# Nanobody substitutions at a fungal thioredoxin interface

The starting design was a 113-residue nanobody directed at thioredoxin, a small redox protein, from Pezizomycotina. All structures and binding effects were estimated by modeling and remain untested by experiment.

Target sequence: MASSGVHNLQAHNSKADFDSARAETGTLMVVDFFATWCGPCKAIAPQVVKMSSTYPSARFYKIDVDEVPEVAQELSIRAMPTFVLFKDGQEVATVVGANPTALEAAIKQHV

Starting design: QVQLQESGGGLVQAGGSLRLSCAASGNNFSLYSYGWYRQAPGKEREFVAAIFSSGFTDYADSVKGRFTISRDNAKNTVYLQMNSLKPEDTAVYYCASRGDKYWGQGTQVTVSS

Backbone model:
């Protein structure tokens, strides 16, 4: 049984941890780019946690753009929240904004 | 260590305008988000507006269309342009960075009817 939950990539080597997580093959990686005082980010967060339980074969991560700005800049994150989906190291989808319906549809499509 | 210094507060008549400034020091200004909270007497601090390094902005519903947040990375300064002021905008306005992680000392805004 695959484990669920949203993994926070705010550790000391967050870019290295992100690169390592992105390189894992075989499963969908869902990354929530957020900021702590972003209202829409806070509003969708409980639904993202529920999705992590609904789709346990997908790996869920979150990245605070103020704590790990280099990853956000590399991926050209322009609005919060932004969700970027990776599979086998390739970006397969991006969902901009607090749109839980669009996010869940993107996850279903690629999981 | 981040230090935030607010200025520009004062007394203004309802319908008037005021521009607040926040000078930041102690970090690489262009990398981080900045914003404003406010606190009226007897109330909790509430979010007003934020601007992120990308230029993305977010506003409380109560100020949308009246307040504009901006930043000048060359001057390490964040601005809050407050138009169409109402008595309910009366509060101490606090500059903040990276959410509620760093705070200034606050500047008083009083809107008279």
């Amino acid at each position: 049984m695959a484990s669920s939950g949203v993994h926070n990539l705010q550790a000391h080597n967050s870019k290295a941890d992100f690169d390592s997580a992105r390189a894992e093959t075989g499963t969908l990686m869902v990354v929530d780019f957020f900021a702590t005082w972003c209202g829409p980010c806070k509003a969708i967060a409980p639904q993202v946690v529920k999705m992590s339980s609904t789709y346990p074969s997908a790996r869920f991560y979150k990245i605070d753009v103020d704590e790990v700005p280099e990853v956000a800049q590399e991926l050209s994150i322009r609005a919060m929240p932004t969700f970027v989906l990776f599979k086998d190291g390739q970006e397969v989808a991006t969902v901009v904004g607090a749109n839980p319906t669009a996010l869940e549809a993107a996850i279903k499509q690629h999981v | 260590q981040v230090q935030l210094q607010e200025s520009g507060g004062g007394l203004v008549q309802a319908g008037g305008s005021l521009r607040l400034s926040c000078a930041a020091s102690g970090n690489n200004f262009s990398l981080y988000s900045y914003g404003w909270y406010r606190q009226a007497p007897g109330k909790e601090r509430e979010f007003v507006a934020a601007i992120f390094s990308s230029g993305f902005t977010d506003y409380a519903d109560s100020v949308k269309g009246r307040f504009t947040i901006s930043r000048d990375n060359a001057k390490n300064t964040v601005y809050l342009q407050m138009n169409s002021l109402k008595p309910e905008d009366t509060a101490v306005y606090y500059c903040a960075s990276r959410g509620d992680k760093y705070w200034g000392q606050g500047t008083q805004v009083t809107v008279s009817s």

Numbering runs sequentially along each chain rather than following an antibody scheme. Residues belong to the binder unless marked as the target's.

Target Trp37 lay against framework Tyr37 and Phe47, CDR1 Ser33, and CDR2 Ala50 and Phe52. Elsewhere in CDR2, Phe56 covered target Ala79 and Met80, while Ser54 and Asp58 hydrogen-bonded to the target backbone at Arg78 and Gly39, respectively. Ser33 hydrogen-bonded to target Trp37 and Asp66, and CDR3 Arg98 and Lys101 formed salt bridges with target Glu67. Each trial modified the parent, the best design up to that point.

## Trial 1

Against the target, the p.Tyr32Asn, p.Ser54Ala, p.Gly99Val form was predicted to perform far worse than the parent. No reliable pose emerged. Tyr32 had rested against target Asp66, Ser54 had bonded to the target Arg78 backbone, and Gly99 had grazed target Thr36 and Trp37. Losing a ring and a hydroxyl while adding bulk at 99 could each have contributed.

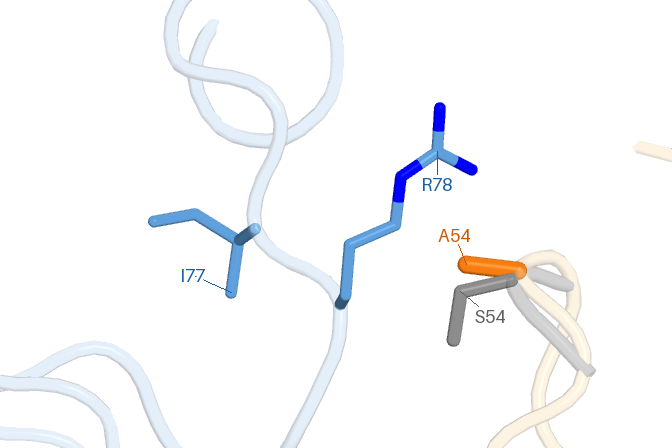
The p.Ser54Ala site near target Ile77 and Arg78, overlaid on the parent's pose, with the old side chain gray, the new one orange and target residues blue. In every panel, a dashed line is a polar contact in that particular model; the text follows the consensus of the predictions, so the two can differ.

## Trial 2

For the p.Ser33Asp, p.Gly99Lys variant, computed affinity fell steeply relative to the parent. The complex could not be modeled with confidence. Replacing the Ser33 hydroxyl with a carboxylate beside target Asp66 probably introduced repulsion, and lysine may have crowded position 99.

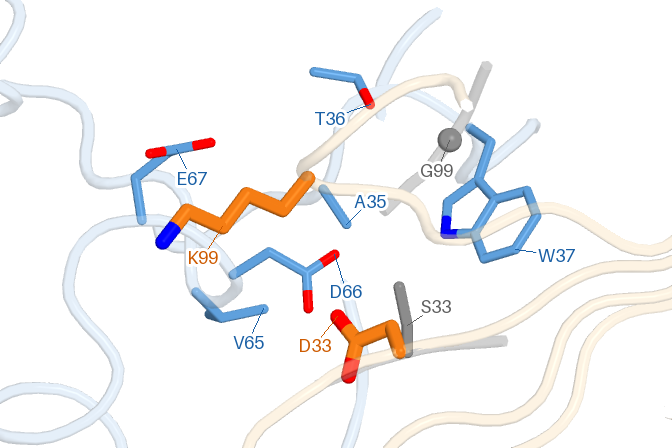
Substitutions p.Ser33Asp and p.Gly99Lys overlaid on the parent's pose, near target Trp37, Asp66 and Glu67.

## Trial 3

Versus the parent, p.Leu31Arg with p.Phe56Lys and p.Asp58Leu was predicted to bind far worse. Its placement was uncertain. Leu31 in CDR1 had been peripheral, but lysine put a charge where Phe56 had covered nonpolar target Ala79 and Met80. Leucine also could not reproduce the Asp58 side-chain hydrogen bond.

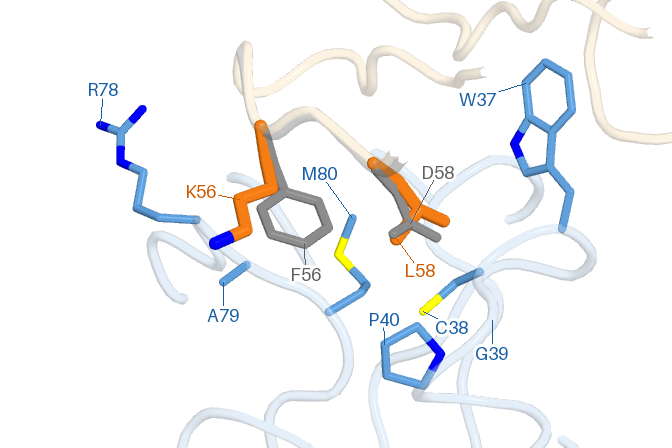
Substitutions p.Asp58Leu and p.Phe56Lys overlaid on the parent's pose, near target Gly39, Ala79 and Met80.

## Trial 4

Modeled affinity after p.Ser54Asp and p.Gly99Asn was greatly reduced. Although aspartate near target Arg78 might seem complementary, Ser54 had bonded to that residue's backbone, so charge pairing was not assured. Without a dependable pose, neither substitution could be singled out.

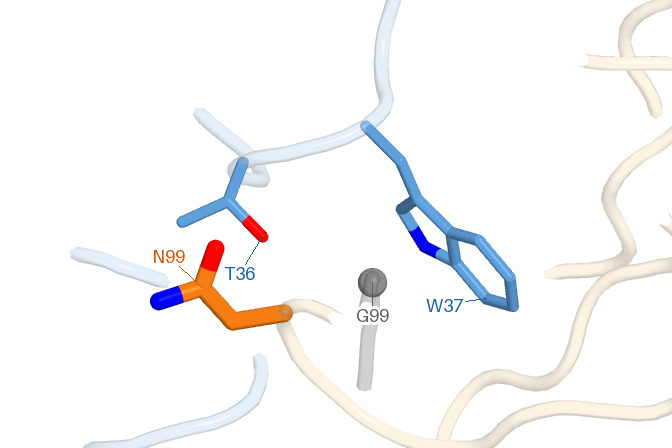
The p.Gly99Asn site overlaid on the parent's pose, near target Thr36 and Trp37.

## Trial 5

The binder with p.Gly35Tyr, p.Ala50Leu and p.Asp58Ile was predicted to underperform the parent badly. No convincing arrangement was found. Gly35 in CDR1 and Ala50 both bordered target Trp37, so enlarging them together may have filled the space its indole ring needed. Isoleucine also removed the carboxylate facing target Gly39.

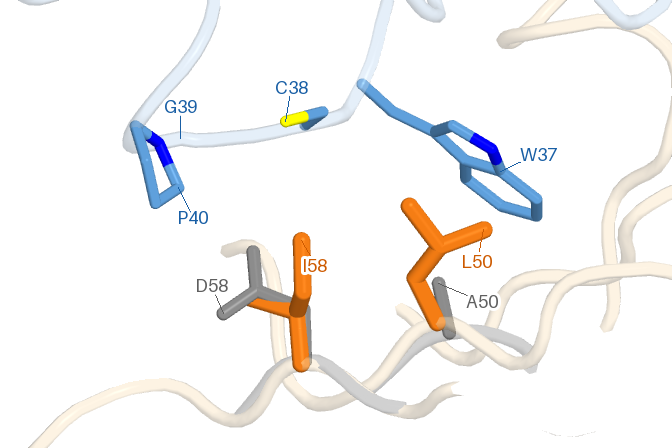
Substitutions p.Asp58Ile and p.Ala50Leu overlaid on the parent's pose, near target Trp37 and Gly39.

## Trial 6

Against the target, the p.Leu31Met, p.Asp58Tyr form was predicted to perform better than the parent. Met31 settled against target Pro69, which leucine had only brushed. Tyr58 gave up the bond to target Gly39 but lay against target Trp37, Cys38 and Met80, hydrogen-bonding to the Met80 backbone. A ring tipped with a hydroxyl plausibly suited this nonpolar patch with its accessible backbone.

Phe52 also reached target Val65 and Arg78, and Arg98 bonded to the target Asp66 backbone, while Ser33 lost some hydrogen bonding and Tyr37 left target Trp37. Both substitutions were carried forward.

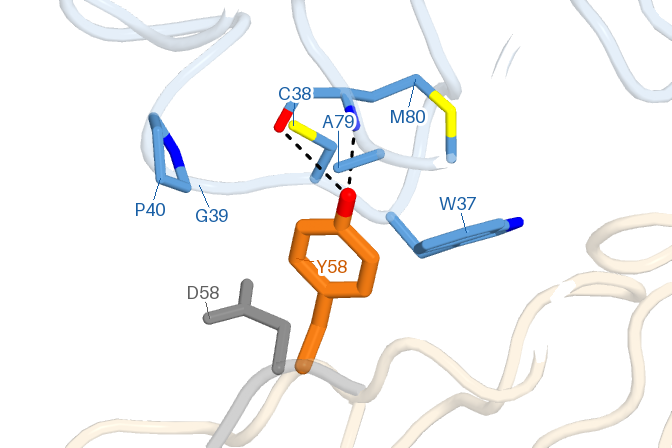
The p.Asp58Tyr site with target Trp37, Cys38, Gly39 and Met80.

## Trial 7

For the p.Phe56Tyr, p.Tyr58Asn, p.Gly99Asn variant, predicted affinity dropped far below the parent's. The pose was unresolved, including how Tyr56 sat near target Ala79. Asn58 lacked the ring that had covered target Trp37 and Met80, and Asn99 may have disturbed the glycine backbone's bond to target Asp66.

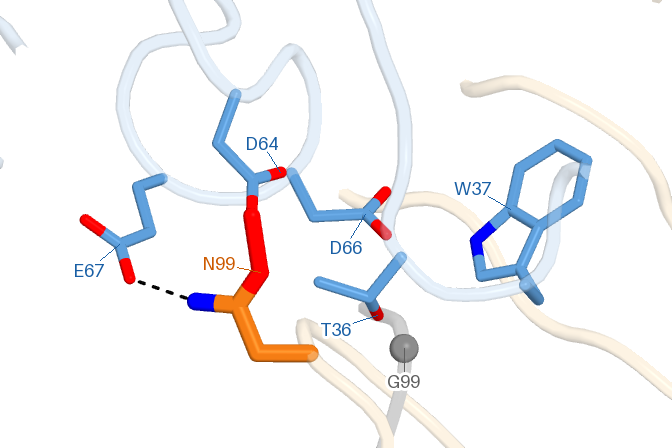
The p.Gly99Asn site with target Thr36, Trp37 and Asp66.

## Trial 8

Versus the parent, p.Phe52Asp with p.Tyr58Asp was expected to bind much more weakly. No trustworthy pose was obtained. Asp58 had been tolerated in the starting design, making Asp52 the stronger suspect. It placed a charge where phenylalanine had nestled among target Trp37, Val65, Ile77, Arg78 and Met80.

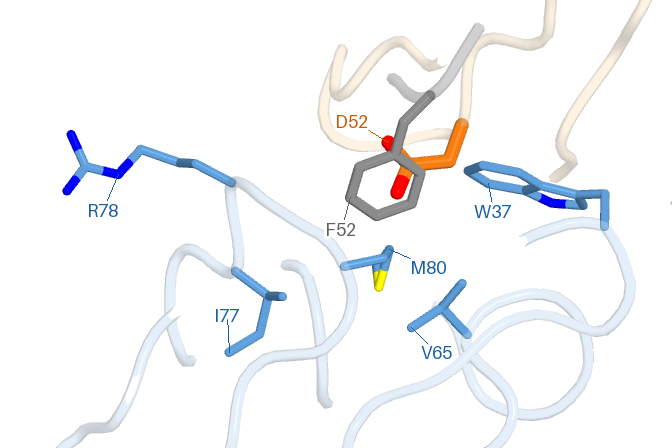
The p.Phe52Asp site with target Trp37, Val65, Ile77 and Met80.

## Trial 9

Computed affinity after p.Met31Asp, p.Phe56Leu and p.Arg98Gly was sharply reduced. The binder found no clear placement. The substitutions put an acid by target Pro69, shrank the side chain at target Ala79 and removed the arginine bonded to target Asp66, so the damage may have been cumulative.

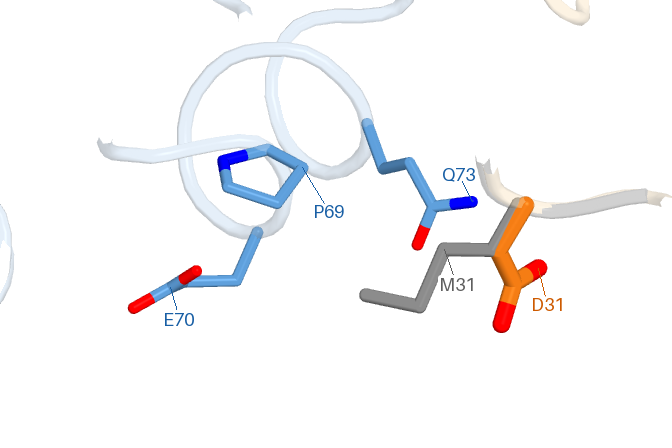
The p.Met31Asp site overlaid on the parent's pose, near target Pro69, Glu70 and Gln73.

## Trial 10

The binder with p.Ser33Lys, p.Tyr58Trp and p.Gly99Ile fell far short of the parent in predicted binding. Its orientation was undetermined. Lysine offered a charge complementary to target Asp66, but may have been too long for serine's place beside target Trp37. Trp58 lacked the tyrosine hydroxyl, and Ile99 added bulk at a close backbone contact.

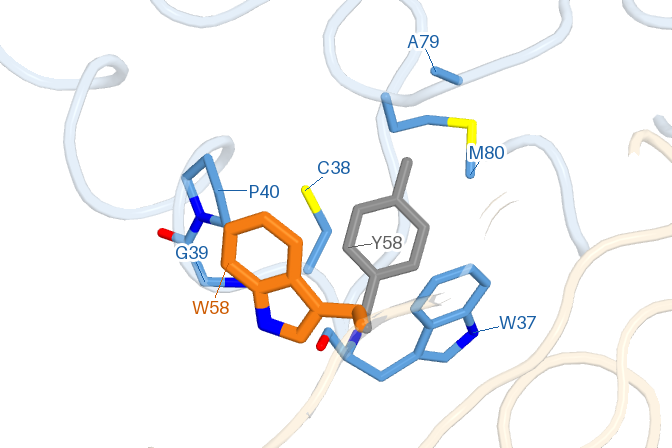
The p.Tyr58Trp site overlaid on the parent's pose, near target Trp37, Cys38 and Met80.

## Trial 11

Against the target, the p.Ser33Ala, p.Ser54Asp form was predicted to fare far worse than the parent. No credible pose resulted. Alanine removed the hydroxyl facing target Asp66, and aspartate replaced the serine bonded to the target Arg78 backbone. Asp54 had also featured in trial 4, but neither trial isolated it.

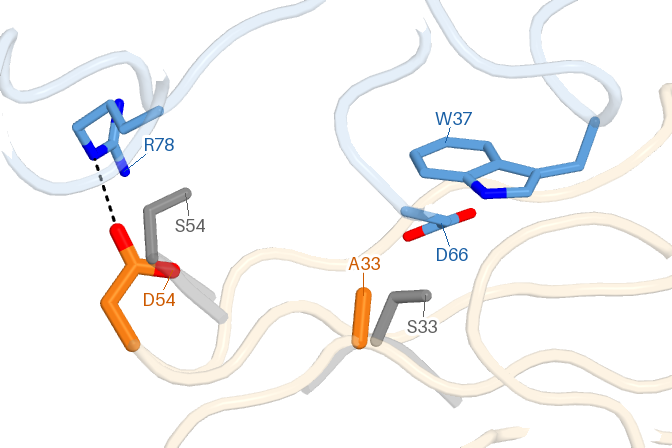
Substitutions p.Ser54Asp and p.Ser33Ala with target Trp37, Asp66 and Arg78.

## Trial 12

For the p.Ala50Met, p.Phe52Met, p.Lys101Gly variant, modeled affinity fell relative to the parent. Met50 still met target Trp37. Met52 retained target Trp37, Arg78 and Met80 but lost Val65 and Ile77, and Tyr58 slipped off target Cys38. Gly101 gave up a marginal contact with target Glu67. Looser packing around CDR2 may explain the decline.

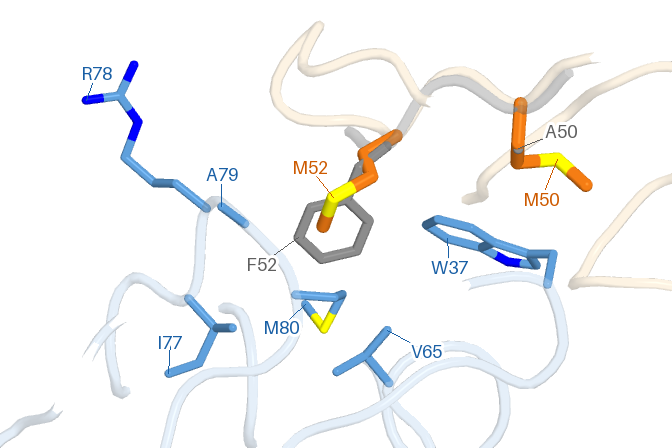
Substitutions p.Phe52Met and p.Ala50Met with target Trp37, Val65, Ile77 and Met80.

## Trial 13

Versus the parent, p.Tyr32Glu with p.Arg98Lys was predicted to bind far worse. The binding geometry was uncertain. Glutamate replaced a ring lying against target Pro69 and brought negative charge toward acidic target Asp66 and Glu67. Lysine preserved the charge at 98 but lacked arginine's broad hydrogen-bonding group.

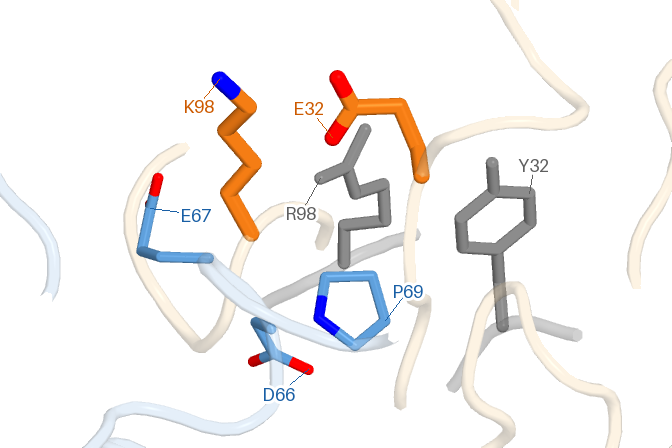
Substitutions p.Arg98Lys and p.Tyr32Glu with target Asp66, Glu67 and Pro69.

## Trial 14

Predicted affinity after p.Ala50Gly and p.Phe52Tyr was greatly reduced. Gly50 scarcely reached target Trp37. Tyr52 left target Ile77 and Arg78 for Ala35 and Asp66 and bonded to the target Trp37 backbone, while Ser33 and Tyr37 gained hydrogen bonds. The contacts did not readily explain so large a loss, although the missing methyl and shifted ring may have mattered.

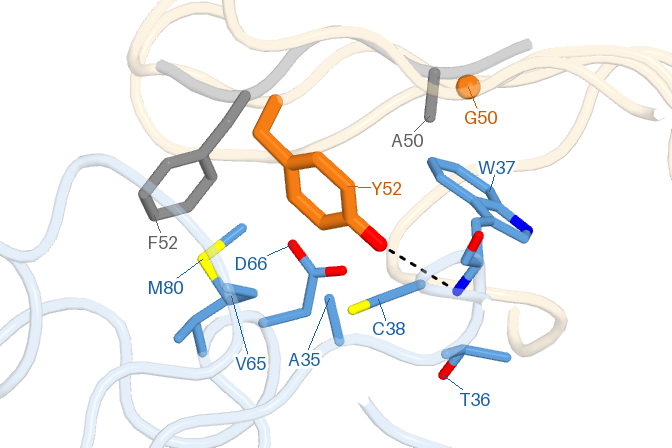
Substitutions p.Phe52Tyr and p.Ala50Gly with target Ala35, Trp37, Asp66 and Met80.

## Trial 15

The binder with p.Met31Leu and p.Phe52Leu was expected to underperform the parent by a wide margin. It had no well-defined pose. Leu31 restored a residue that had only skimmed target Pro69, and Leu52 offered less surface toward target Val65 and Ile77. This parent may have had nothing nearby to compensate.

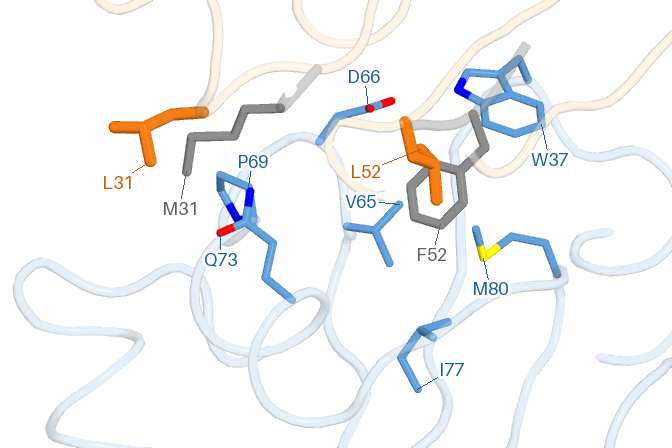
Substitutions p.Phe52Leu and p.Met31Leu with target Trp37, Val65, Pro69 and Ile77.

## Trial 16

Against the target, the p.Ser53Trp, p.Phe56Tyr, p.Tyr58Asp form was predicted to perform better than the parent. Ser53 in CDR2 had made no lasting contact, whereas Trp53 spread across target Pro69, Ala72 and Gln73 on a helix. Tyr56 kept target Ala79, added Trp37 and Met80, and took over the Met80 backbone bond from Tyr58. Asp58 again bonded to the target Gly39 backbone and touched target Trp37.

Met31 moved from target Pro69 to a backbone bond with target Gln73, and Arg98 reached target Pro69. The gain plausibly came from covering new surface while satisfying both backbone sites, though no substitution was isolated. All three were carried forward.

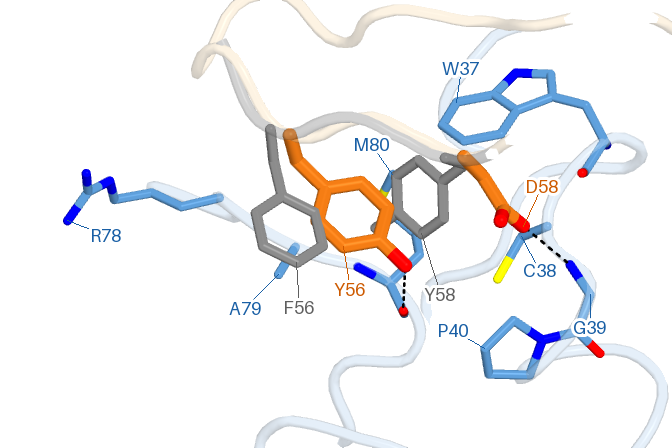
Substitutions p.Tyr58Asp and p.Phe56Tyr with target Trp37, Gly39, Ala79 and Met80.

## Trial 17

For the p.Phe52Ser, p.Trp53Ser, p.Arg98Gly variant, computed affinity fell far below the parent's. No reliable complex emerged. Small serines presumably could not cover the target surface from Trp37 to Ala72 as the rings had, and glycine removed the arginine bonded to the target Asp66 and Glu67 backbone.

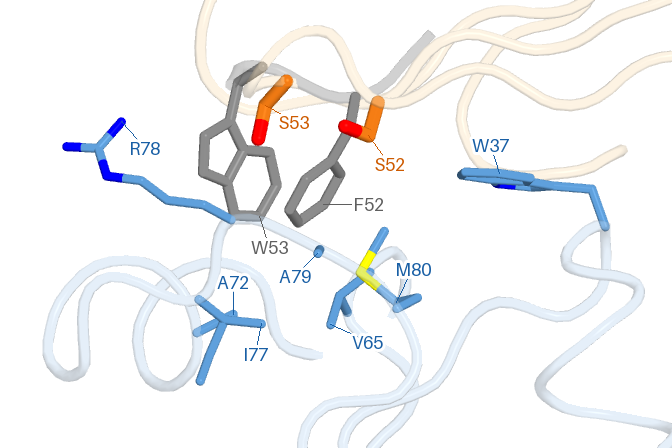
Substitutions p.Phe52Ser and p.Trp53Ser with target Trp37, Val65, Ala72 and Met80.

## Trial 18

Versus the parent, p.Met31Leu with p.Phe52Leu and p.Arg98Gly was predicted to bind worse. Leu31 kept the backbone bond to target Gln73 but not the packing. Leu52 retained only target Arg78 and Met80, and Gly98 lost arginine's hydrogen bonds. Unlike in trial 15, the leucine pair yielded a pose, perhaps supported by Trp53, which now reached target Val65.

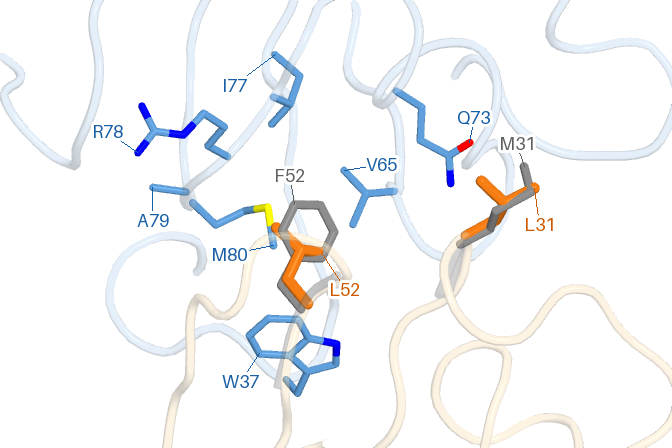
Substitutions p.Phe52Leu and p.Met31Leu with target Trp37, Val65, Gln73 and Met80.

## Trial 19

Modeled affinity after p.Phe52Leu, p.Ser54Gly and p.Asp100Thr was improved over the parent's. Leu52 held target Trp37, Arg78 and Met80 and released Val65 and Ile77, while Trp53 extended to target Val65. Gly54 lost the bond to target Arg78, and Met31 no longer packed against target Gln73. Position 100 in CDR3 made no persistent contact before or after.

The contacts alone did not explain the gain. Glycine may have let CDR2 settle around Trp53, and Thr100 removed a negative charge from a loop facing acidic target residues. Unlike trial 18, this variant also retained Met31 and Arg98. All three substitutions were kept.

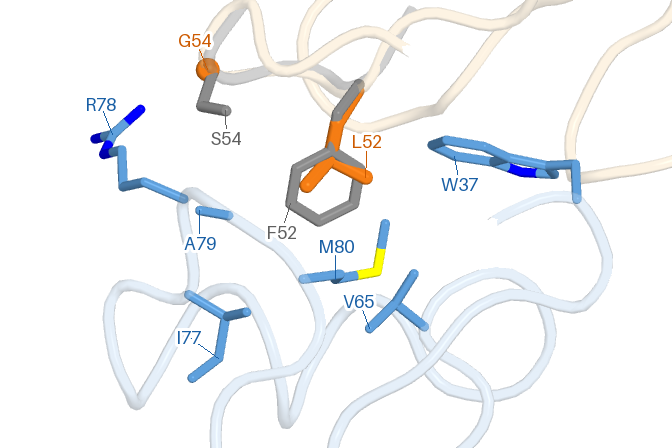
Substitutions p.Phe52Leu and p.Ser54Gly with target Trp37, Val65, Arg78 and Met80.

## What this target wants from a binder

The best design came from trial 19, with a confidently modeled interface and predicted binding far better than the start's. Its net substitutions were p.Leu31Met, p.Phe52Leu, p.Ser53Trp, p.Ser54Gly, p.Phe56Tyr and p.Asp100Thr.

Final design: QVQLQESGGGLVQAGGSLRLSCAASGNNFSMYSYGWYRQAPGKEREFVAAILWGGYTDYADSVKGRFTISRDNAKNTVYLQMNSLKPEDTAVYYCASRGTKYWGQGTQVTVSS

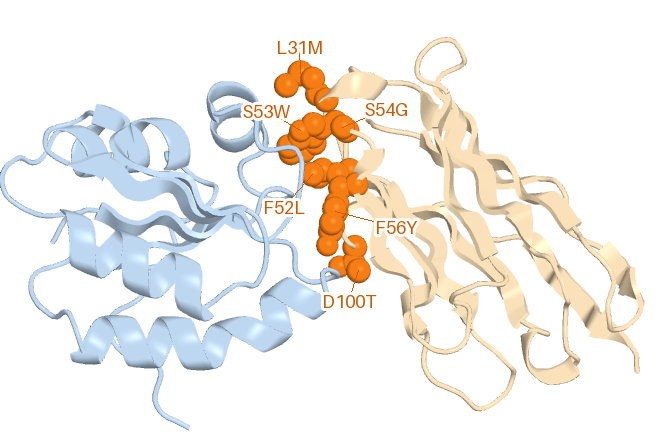
The whole final complex, with the target pale blue, the binder pale orange and side chains differing from the start as orange spheres.

The predictions favored nonpolar enclosure of target Trp37 and Met80, using Phe47, a small Ala50, a hydrophobic residue at 52 and Tyr56. Tyrosine at 56 or 58 could bond to the target Met80 backbone, and placing it at 56 left Asp58 to engage target Gly39. Trp53 covered target Val65, Pro69, Ala72 and Gln73 and bonded to the target Ile77 backbone. Leucine at 52 featured in an improvement only alongside this tryptophan.

Around target Asp66 and Glu67, the predictions favored a small hydroxyl at Ser33, glycine's backbone at 99, Arg98 for hydrogen bonds and Lys101 for a salt bridge. Tyr32 against target Pro69 and Met31 at target Gln73 completed the rim.

They disfavored acids at 31–33, polar residues at 52, lysine at 56, added bulk at 35, 50 or 99, and replacement of Arg98. Because every trial combined substitutions, these preferences remained inferences about individual positions.